# Substitutions in an antibody Fv against a helix-turn-helix regulator

The target was a helix-turn-helix transcriptional regulator from Rhodobacterales, possibly one domain of a larger protein. The site centred on one helix and took in a neighbouring helix, a short strand and the N-terminus.

Target sequence: MDIPSARQIIAARALLGINQEKMAEGSGVAIATIRRFEASGSQAKAEVSYRVSTMLKLISFLESRGIQFLFEEDAVGVKLNK

Starting Fv: VH: QVQLVQSGAEVKKPGASVKVSCKASGYTFTVLLISWVRQAPGQGLEWMGVIIGSDLTEYAQKLQGRVTMTTDTSTSTAYMELRSLRSDDTAVYYCARIYKLGMDVWGQGTTVTVSS VL: DIQMTQSPSSLSASVGDRVTITCRASEDISFYLSWYQQKPGKAPKLLIYAADTLQTGVPSRFSGSGSGTDFTLTISSLQPEDFATYYCQQWDDSLTFGQGTKLEIK

Here is the predicted structure of the unmutated complex.
């Protein structure tokens, strides 16, 4: 099992139909932090250093809205449980 | 459904190390968020640290340099290793799952006794 | 690190009483607080998360309130099984616990 990538976070937001501002409001993570984290996914090979507290807040917010991050042997993904 | 089962009690001498395991069952291929908490006899809960997935960790400042938390994703097992043991490390050690910013599932606890 | 201070450290109460336990954070932690119950010899049990949300399976006589720095756990009518130690925990940074509040039978 691993941590959600920037691309998985972007996909989760898309499944929920929310922008970065709404995610910042709901998670309590600063918008600048969210923008920096998601931008690392568009830079394919960039690694983003982030705090445990940031990841816990993002994961908790997204899971509370029905998001499940998937880590399988040969696949990663995101699904929305309704 | 989700259960955390910890390894058995340990008796150690000062200066030794202990490694406690925490096996998760009832999971469905999702992110593993495990925290470790200890409780000395007659005392309150003391947060030790957290691991997210395989390698994102934060440790309590008091334990920095003496503790290592790891996971084996193939067995859904988390580990906590505490080194250079002292008598005041005698405690019950718990692992707990984090979900929605709460520790909603706890292991049964592992008693570690450090004595000469 | 964020310090969490519980009040009182202990209290005695009778079955049927309304009980209030408080938790104060050394800095603003928004709603990032959980409450736990622990009985002797057992692991803690989650009661409340996100300051005021009741965990599944927890009786409705338990409630949580507060935000920022001041938080309250309320038990509206004590039952015999509620005599335990109660802990708060903050989730804003470093996940620290309060020192605990022991609730004893009067």
């Amino acid at each position: 099992m691993d941590i959600p990538s920037a691309r998985q976070i972007i996909a989760a937001r898309a499944l929920l139909g929310i922008n970065q501002e709404k995610m910042a409001e709901g998670s309590g993570v600063a918008i600048a932090t969210i923008r920096r984290f998601e931008a690392s996914g568009s830079q394919a090979k960039a690694e983003v250093s982030y705090r445990v507290s940031t990841m816990l807040k993002l994961i908790s917010f997204l899971e509370s809205r029905g998001i499940q991050f998937l880590f399988e042997e040969d696949a990663v993904g995101v699904k929305l449980n309704k | 459904q989700v259960q955390l089962v910890q390894s058995g009690a340990e008796v150690k001498k000062p200066g030794a190390s202990v490694k406690v395991s925490c096996k998760a069952s009832g999971y469905t291929f999702t992110v593993l968020l495990i925290s470790w908490v200890r409780q000395a006899p007659g005392q309150g809960l003391e947060w030790m640290g957290v691991i997210i997935g395989s390698d994102l960790t934060e440790y309590a400042q008091k334990l920095q340099g003496r503790v290592t938390m790891t996971t084996d994703t193939s067995t859904s097992t988390a580990y906590m290793e505490l080194r250079s043991l002292r008598s005041d490390d005698t405690a019950v050690y718990y692992c707990a799952r984090i979900y929605k910013l709460g520790m909603d599932v706890w292991g049964q606890g592992t008693t570690v006794t450090v004595s000469s | 690190d964020i310090q969490m201070t519980q009040s009182p450290s202990s209290l005695s109460a009778s079955v049927g009483d309304r009980v209030t336990i408080t938790c104060r954070a050394s800095e603003d932690i928004s709603f990032y607080l959980s409450w736990y119950q622990q009985k002797p010899g057992k692991a803690p049990k989650l009661l409340i998360y996100a300051a005021d949300t009741l965990q599944t399976g927890v009786p409705s006589r338990f409630s949580g309130s507060g935000s920022g720095t001041d938080f309250t756990l309320t038990i509206s009518s004590l039952q015999p099984e509620d005599f335990a130690t109660y802990y708060c925990q903050q989730w804003d940074d470093s996940l620290t616990f309060g020192q605990g509040t022991k609730l004893e039978i009067k």

Every structure here was modelled and every binding outcome predicted from those models, with nothing measured. Numbering is sequential along each chain and follows no antibody scheme. Binder residues are labelled heavy or light, and each variant was compared with the parent sequence, meaning the best design up to that point.

## The heavy-chain loops and the rim of the site

The first variant changed L to V at heavy position 56, in CDR-H2, where the leucine had packed against target Y50, V52 and M55. The substitution seemed to diminish predicted affinity and was dropped. Valine touched only target I3, so it was probably too short to cover that hydrophobic patch.

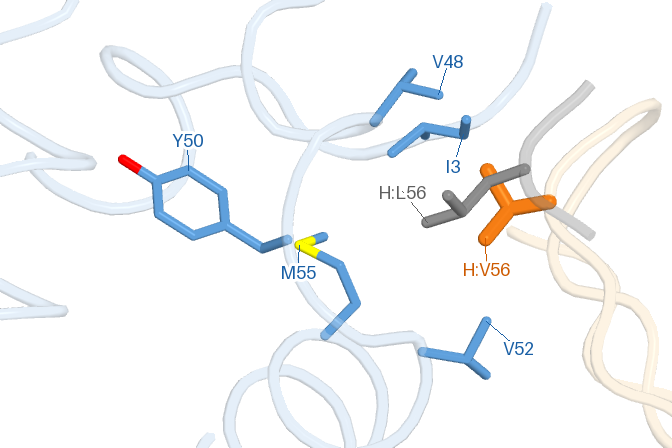
Heavy L to V at position 56, with the old side chain gray, the new one orange, and target I3, Y50, V52 and M55 blue. Dashes in these pictures mark polar contacts in a single prediction; the text follows the consensus of the predictions, so the two can differ.

Next came T to I at heavy position 30 with S to G at heavy position 54. The threonine had hydrogen-bonded to the backbone of target F69, while the serine only grazed target D2. In terms of predicted binding, this was a step backward from the parent sequence. Isoleucine rested on target Q68, and glycine still only grazed D2. Losing the threonine's hydroxyl may have mattered, but the two substitutions were not separated.

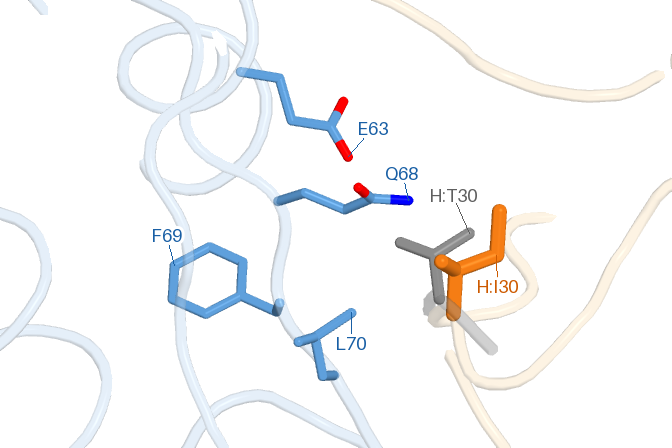
Heavy T to I at position 30, near target E63, Q68 and F69.

Another variant combined F to V at heavy position 29 with Y to M at light position 32. The phenylalanine had packed on target E72 and made a backbone-to-backbone hydrogen bond with F71. The tyrosine had bonded to the backbone of target S27 and lain against K57. In the models, the pair likely left complex formation unaffected, and the parent stayed. The F71 bond and K57 packing survived, while the E72 and S27 contacts disappeared, along with a salt bridge from light D93 to target R51. Backbone pairing needs no particular side chain, which may explain some of the tolerance.

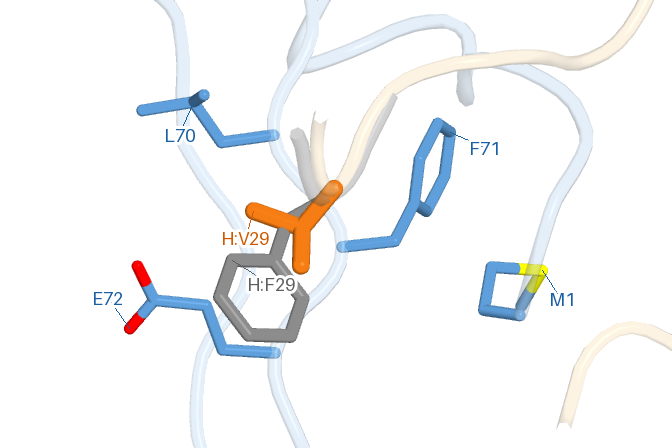
Heavy F to V at position 29, beside target L70, F71 and E72.

T to W at heavy position 57 was paired with T to N at light position 53. The heavy threonine had only brushed target V52, and the light one had no consistent contact. For binding, the pair was predicted to be beneficial, and it became the parent sequence. Tryptophan still only brushed V52 and asparagine stayed clear of the target, so the contacts did not explain the gain.

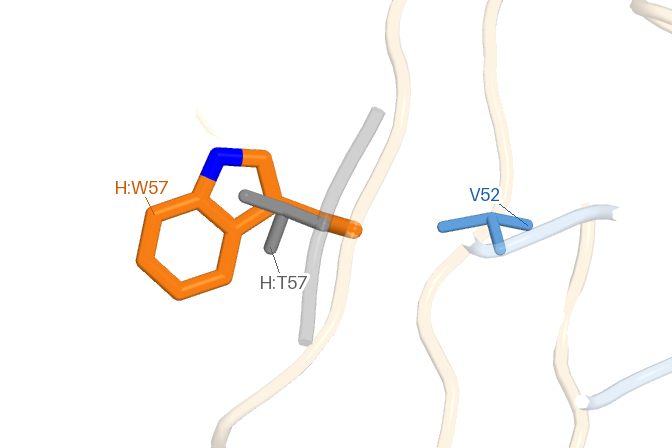
Heavy T to W at position 57, near target V52.

## Along the central helix

K to L at heavy position 100, in CDR-H3, was examined with Y to H at light position 32. The lysine had packed on target S64, and the tyrosine had contacted target S27 and K57. Modelled binding was enhanced, and both were carried forward. Leucine touched target E63 as well as S64, while histidine kept the tyrosine's contacts and added G28. Heavy L101 also reached target K57 and light W91 reached target L56, although heavy F29 lost its backbone bond. Closer packing along the helix plausibly helped, but neither substitution could be credited alone.

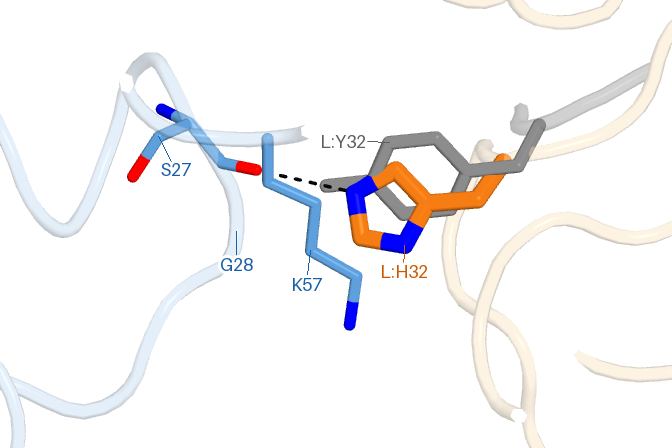
Light Y to H at position 32, with target S27, G28 and K57.

The next substitution was L to I at heavy position 33, in CDR-H1, which had packed on target L56 and I59. The binder bearing it was predicted to stick better than the parent sequence and replaced it. Isoleucine touched the same two residues, and a contact between heavy T73 and target D2 lapsed. Branching closer to the backbone may have suited this hydrophobic surface, though the contacts showed no clear cause.

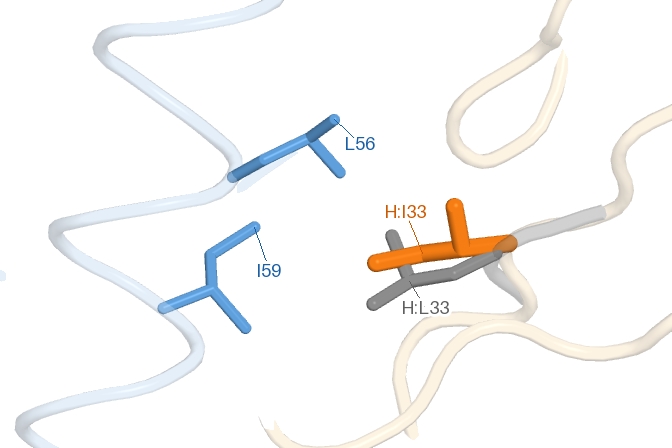
Heavy L to I at position 33, against target L56 and I59.

D to N at light position 92, in CDR-L3, altered a residue that had formed a salt bridge with target K57 and a backbone hydrogen bond with target S53. It seemed to leave predicted affinity intact and was not kept. Asparagine retained the S53 bond and hydrogen-bonded to K57, while heavy V31 picked up target I59. A neutral polar partner was apparently enough for the lysine.

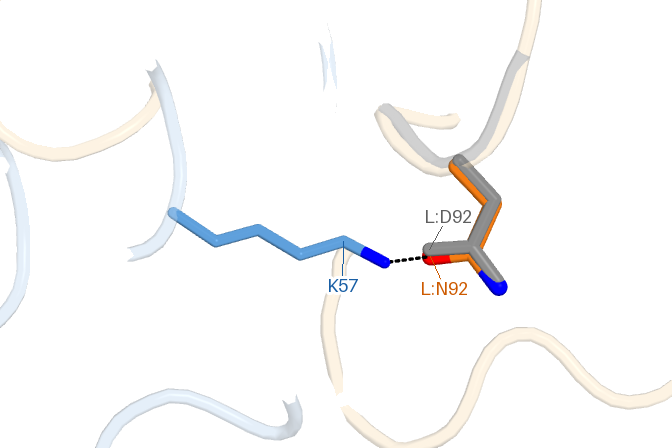
Light D to N at position 92, facing target K57.

L to Y at heavy position 101 came with D to S at light position 92. The leucine had packed on target L56, K57 and S60, with a backbone hydrogen bond to S60, and the aspartate had engaged target S53 and K57. For predicted binding, this was a step down from the parent sequence. Tyrosine kept S60, bonded to the K57 backbone and reached target F61, but both it and light W91 lost target L56. Serine made only a backbone bond with K57. Crowding by the ring, loss of the salt bridge, or both could have been responsible.

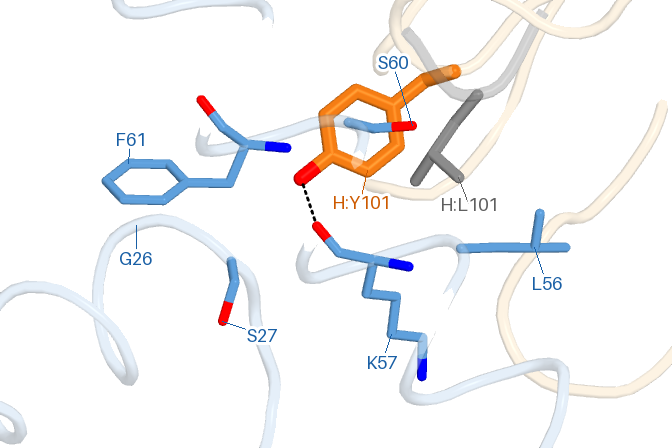
Heavy L to Y at position 101, among target L56, K57, S60 and F61.

L to P at heavy position 101 was then paired with L to W at light position 95. Both leucines had packed on target L56, the heavy one also on K57 and S60. The models indicated that this likely disfavored complex formation, and by a wide margin. Proline touched only S60, without the hydrogen bond. The new tryptophan lay on target L56, while light W91 lost it and light H32 lost target G28. Proline has no backbone NH and constrains a loop, and the tryptophan may have crowded its neighbours, so either could have done the damage.

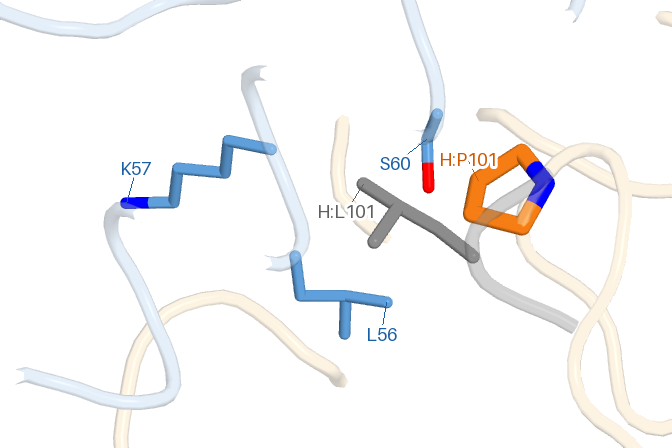
Heavy L to P at position 101, near target L56, K57 and S60.

L to G at heavy position 101, made alone, removed the side chain that had lain across target L56, K57 and S60. It was predicted to be beneficial for binding and entered the parent sequence. Glycine kept the backbone bond to S60, light W91 gained target K57 and S60, and heavy V31 gained target I59. Heavy I52 lost target M55 and L56, and light D92 lost target S53. The vacated space probably let W91 settle against the helix, which would also fit the poorer tyrosine variant.

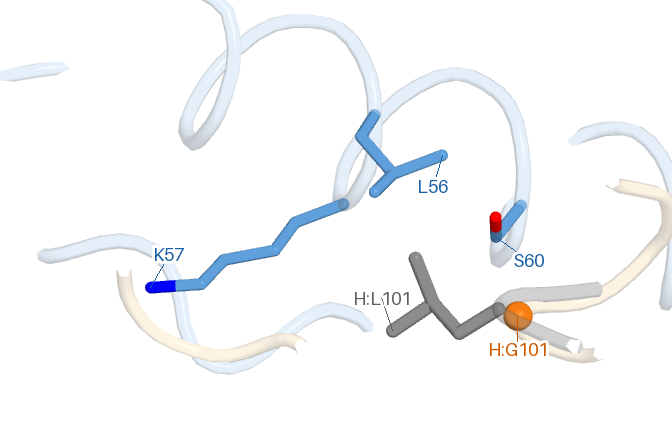
Heavy L to G at position 101, beside target L56, K57 and S60.

## The target's N-terminus, strand and nearby surface

G to K at heavy position 53 was examined with Y to N at heavy position 99. The glycine had lightly touched target D2 and I3, and the tyrosine had packed on target E63. Computed binding was diminished, so neither was kept. Lysine lay against target D2 and F71 without a salt bridge, and asparagine made no lasting contact. Heavy T30 and V31 gained target E63, but heavy F29 traded target E72 and its F71 bond, which had returned in this parent, for Q68. Heavy I52 also lost target V52. The lysine may have displaced CDR-H1, and losing the tyrosine may have added to the cost.

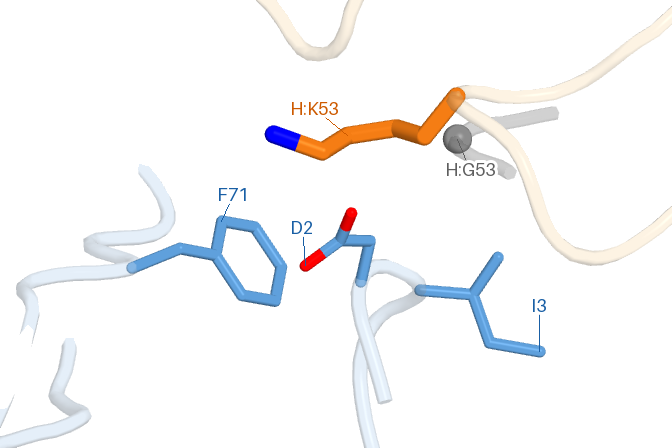
Heavy G to K at position 53, with target D2, I3 and F71.

F to H at heavy position 29 came with S to G at heavy position 54. The phenylalanine had contacted target F71 and E72, and the serine by now hydrogen-bonded to target D2. This binder was expected to stick about as well as the parent sequence, which was retained. Histidine only skimmed the strand, and glycine lost D2. However, heavy V31 moved from target I59 onto F69 and F71, and heavy D55 left the like-charged D2 and packed on target M1. These shifts may have offset the losses.

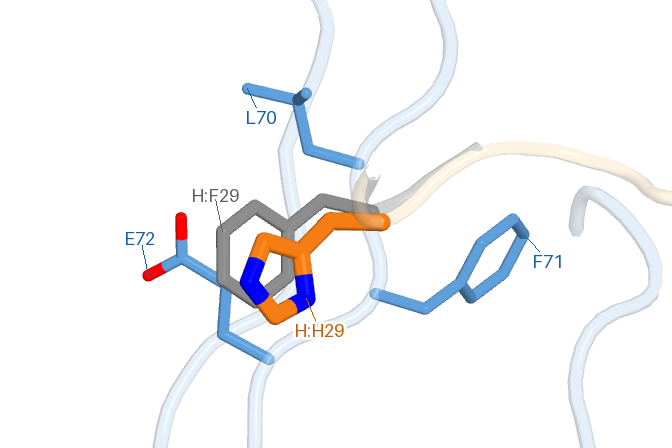
Heavy F to H at position 29, near target L70, F71 and E72.

I to E at heavy position 52 was combined with L to P at heavy position 56. Both original residues had packed on target I3 and V52, and the leucine also on Y50 and M55. The pair seemed to diminish predicted affinity drastically and was discarded. No reliable bound arrangement emerged, so new contacts could not be assigned. A charge on a hydrophobic patch and a proline in the loop were both plausible causes.

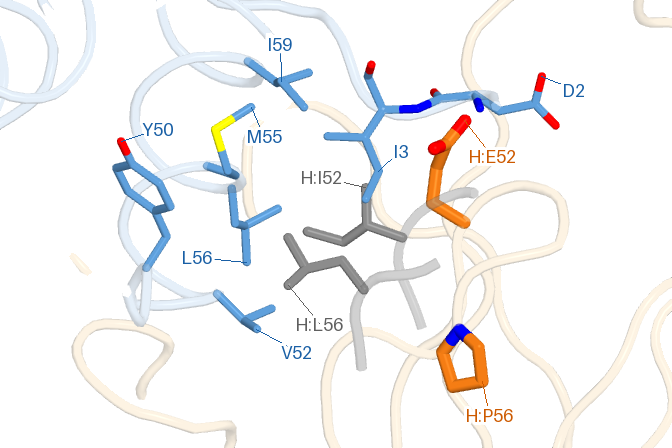
Heavy I to E at position 52 and L to P at position 56, with target I3, Y50, V52 and M55.

T to D at heavy position 30 replaced a residue that now only grazed target E63, Q68, F69 and F71. In terms of predicted binding, it was neither a gain nor a loss, and the threonine stayed. Aspartate packed on Q68 and hydrogen-bonded to it. Such a bond at the rim may have been worth little more than the bonds to water it replaced.

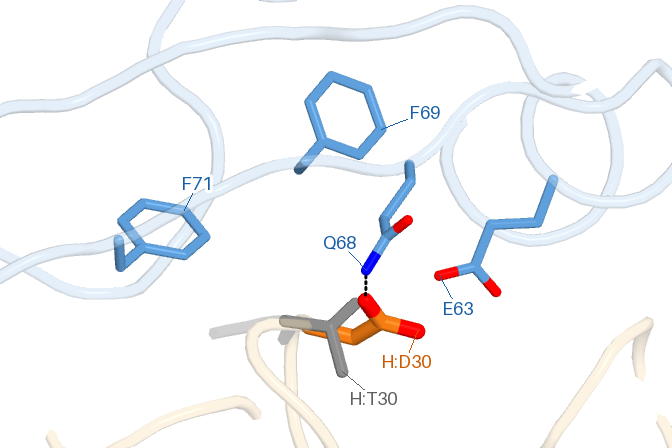
Heavy T to D at position 30, near target E63, Q68, F69 and F71.

The following variant changed V to Y at heavy position 31, where valine had packed on target P4 and I59. By prediction, it likely disfavored complex formation, and it was dropped. Tyrosine instead bonded to target E63 and lay on F71, while heavy F29 lost its F71 bond and heavy I52 lost target V52. The ring was probably too large for the valine's niche.

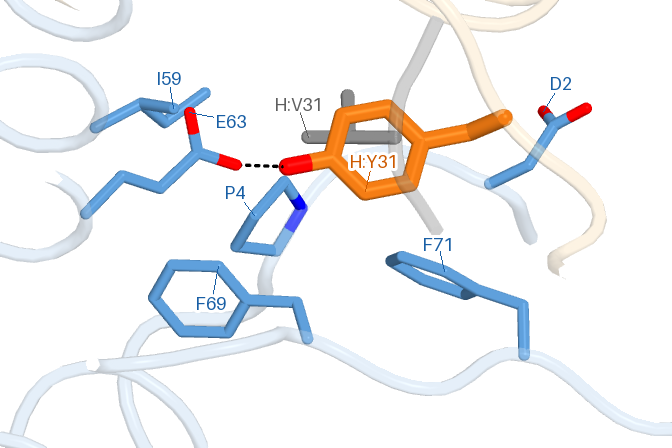
Heavy V to Y at position 31, among target P4, I59, E63 and F71.

W to Y at heavy position 57 exchanged a residue that had scarcely touched target V52. For binding it was computed to be neutral, and the tryptophan stayed. Tyrosine made the same faint contact, and heavy I52 lost target I3. With so little contact, either ring apparently served.

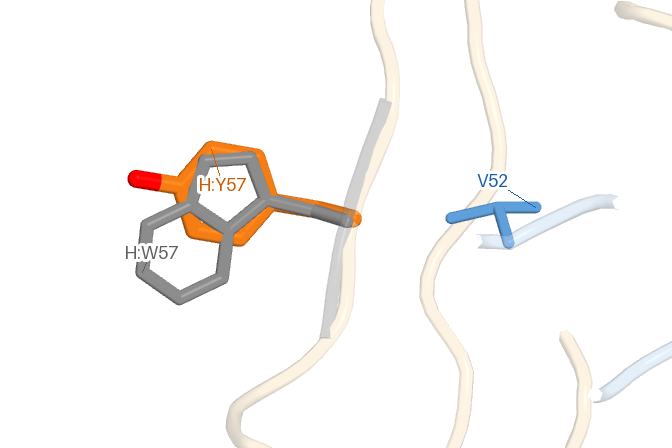
Heavy W to Y at position 57, near target V52.

## CDR-L3 and the target's basic residues

D to N at light position 92 was examined with D to S at light position 93. The aspartates had formed salt bridges with target K57 and R51, respectively. Predicted binding was essentially unaffected, and neither substitution was adopted. Asparagine kept hydrogen bonds to K57, while serine made no steady contact. The salt bridges probably contributed little, as is common near solvent.

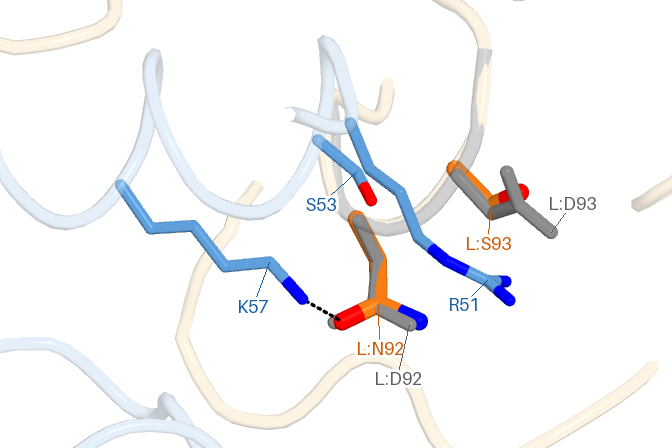
Light D to N at position 92 and D to S at position 93, with target R51, S53 and K57.

## The whole interface

The best design was the variant that introduced glycine at heavy position 101. It also carried heavy I33, W57 and L100, and light H32 and N53. Its modelled interface was confident, and it was predicted to bind far better than the starting Fv.

Final Fv: VH: QVQLVQSGAEVKKPGASVKVSCKASGYTFTVLIISWVRQAPGQGLEWMGVIIGSDLWEYAQKLQGRVTMTTDTSTSTAYMELRSLRSDDTAVYYCARIYLGGMDVWGQGTTVTVSS VL: DIQMTQSPSSLSASVGDRVTITCRASEDISFHLSWYQQKPGKAPKLLIYAADNLQTGVPSRFSGSGSGTDFTLTISSLQPEDFATYYCQQWDDSLTFGQGTKLEIK

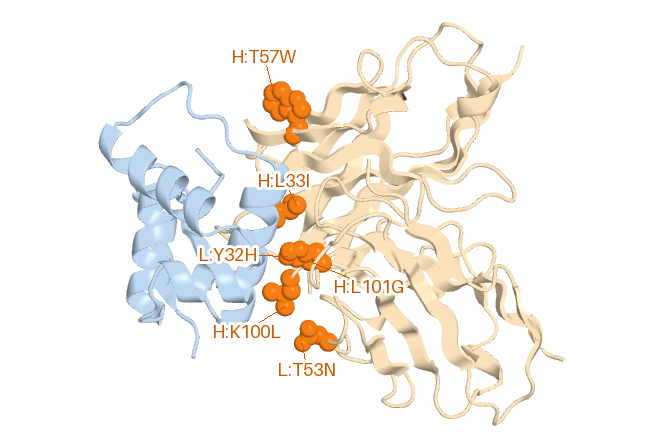
The final complex, with the target pale blue, the binder pale orange and side chains that differ from the start as orange spheres.

The predictions favored aliphatic cover for the target's hydrophobic surface: heavy V31 on P4 and I59, heavy I33 on L56 and I59, heavy I52 on I3 and V52, and a full-length leucine at heavy position 56 on I3, Y50, V52 and M55. Along the helix they favored glycine at heavy position 101, bonded to target S60 and leaving room for light W91. Heavy L100 near target E63 and S64 and light H32 near target S27 were supported only as a pair.

The rim was more forgiving. A neutral amide served at light position 92, the charge at light position 93 looked dispensable, and heavy positions 29, 30 and 57 each tolerated alternatives. The models argued against shortening heavy L56 or putting a large ring at heavy position 31. With less certainty, since these came in pairs, they also argued against charge at heavy positions 52 and 53, proline at heavy positions 56 and 101, and bulky rings at heavy position 101 or light position 95.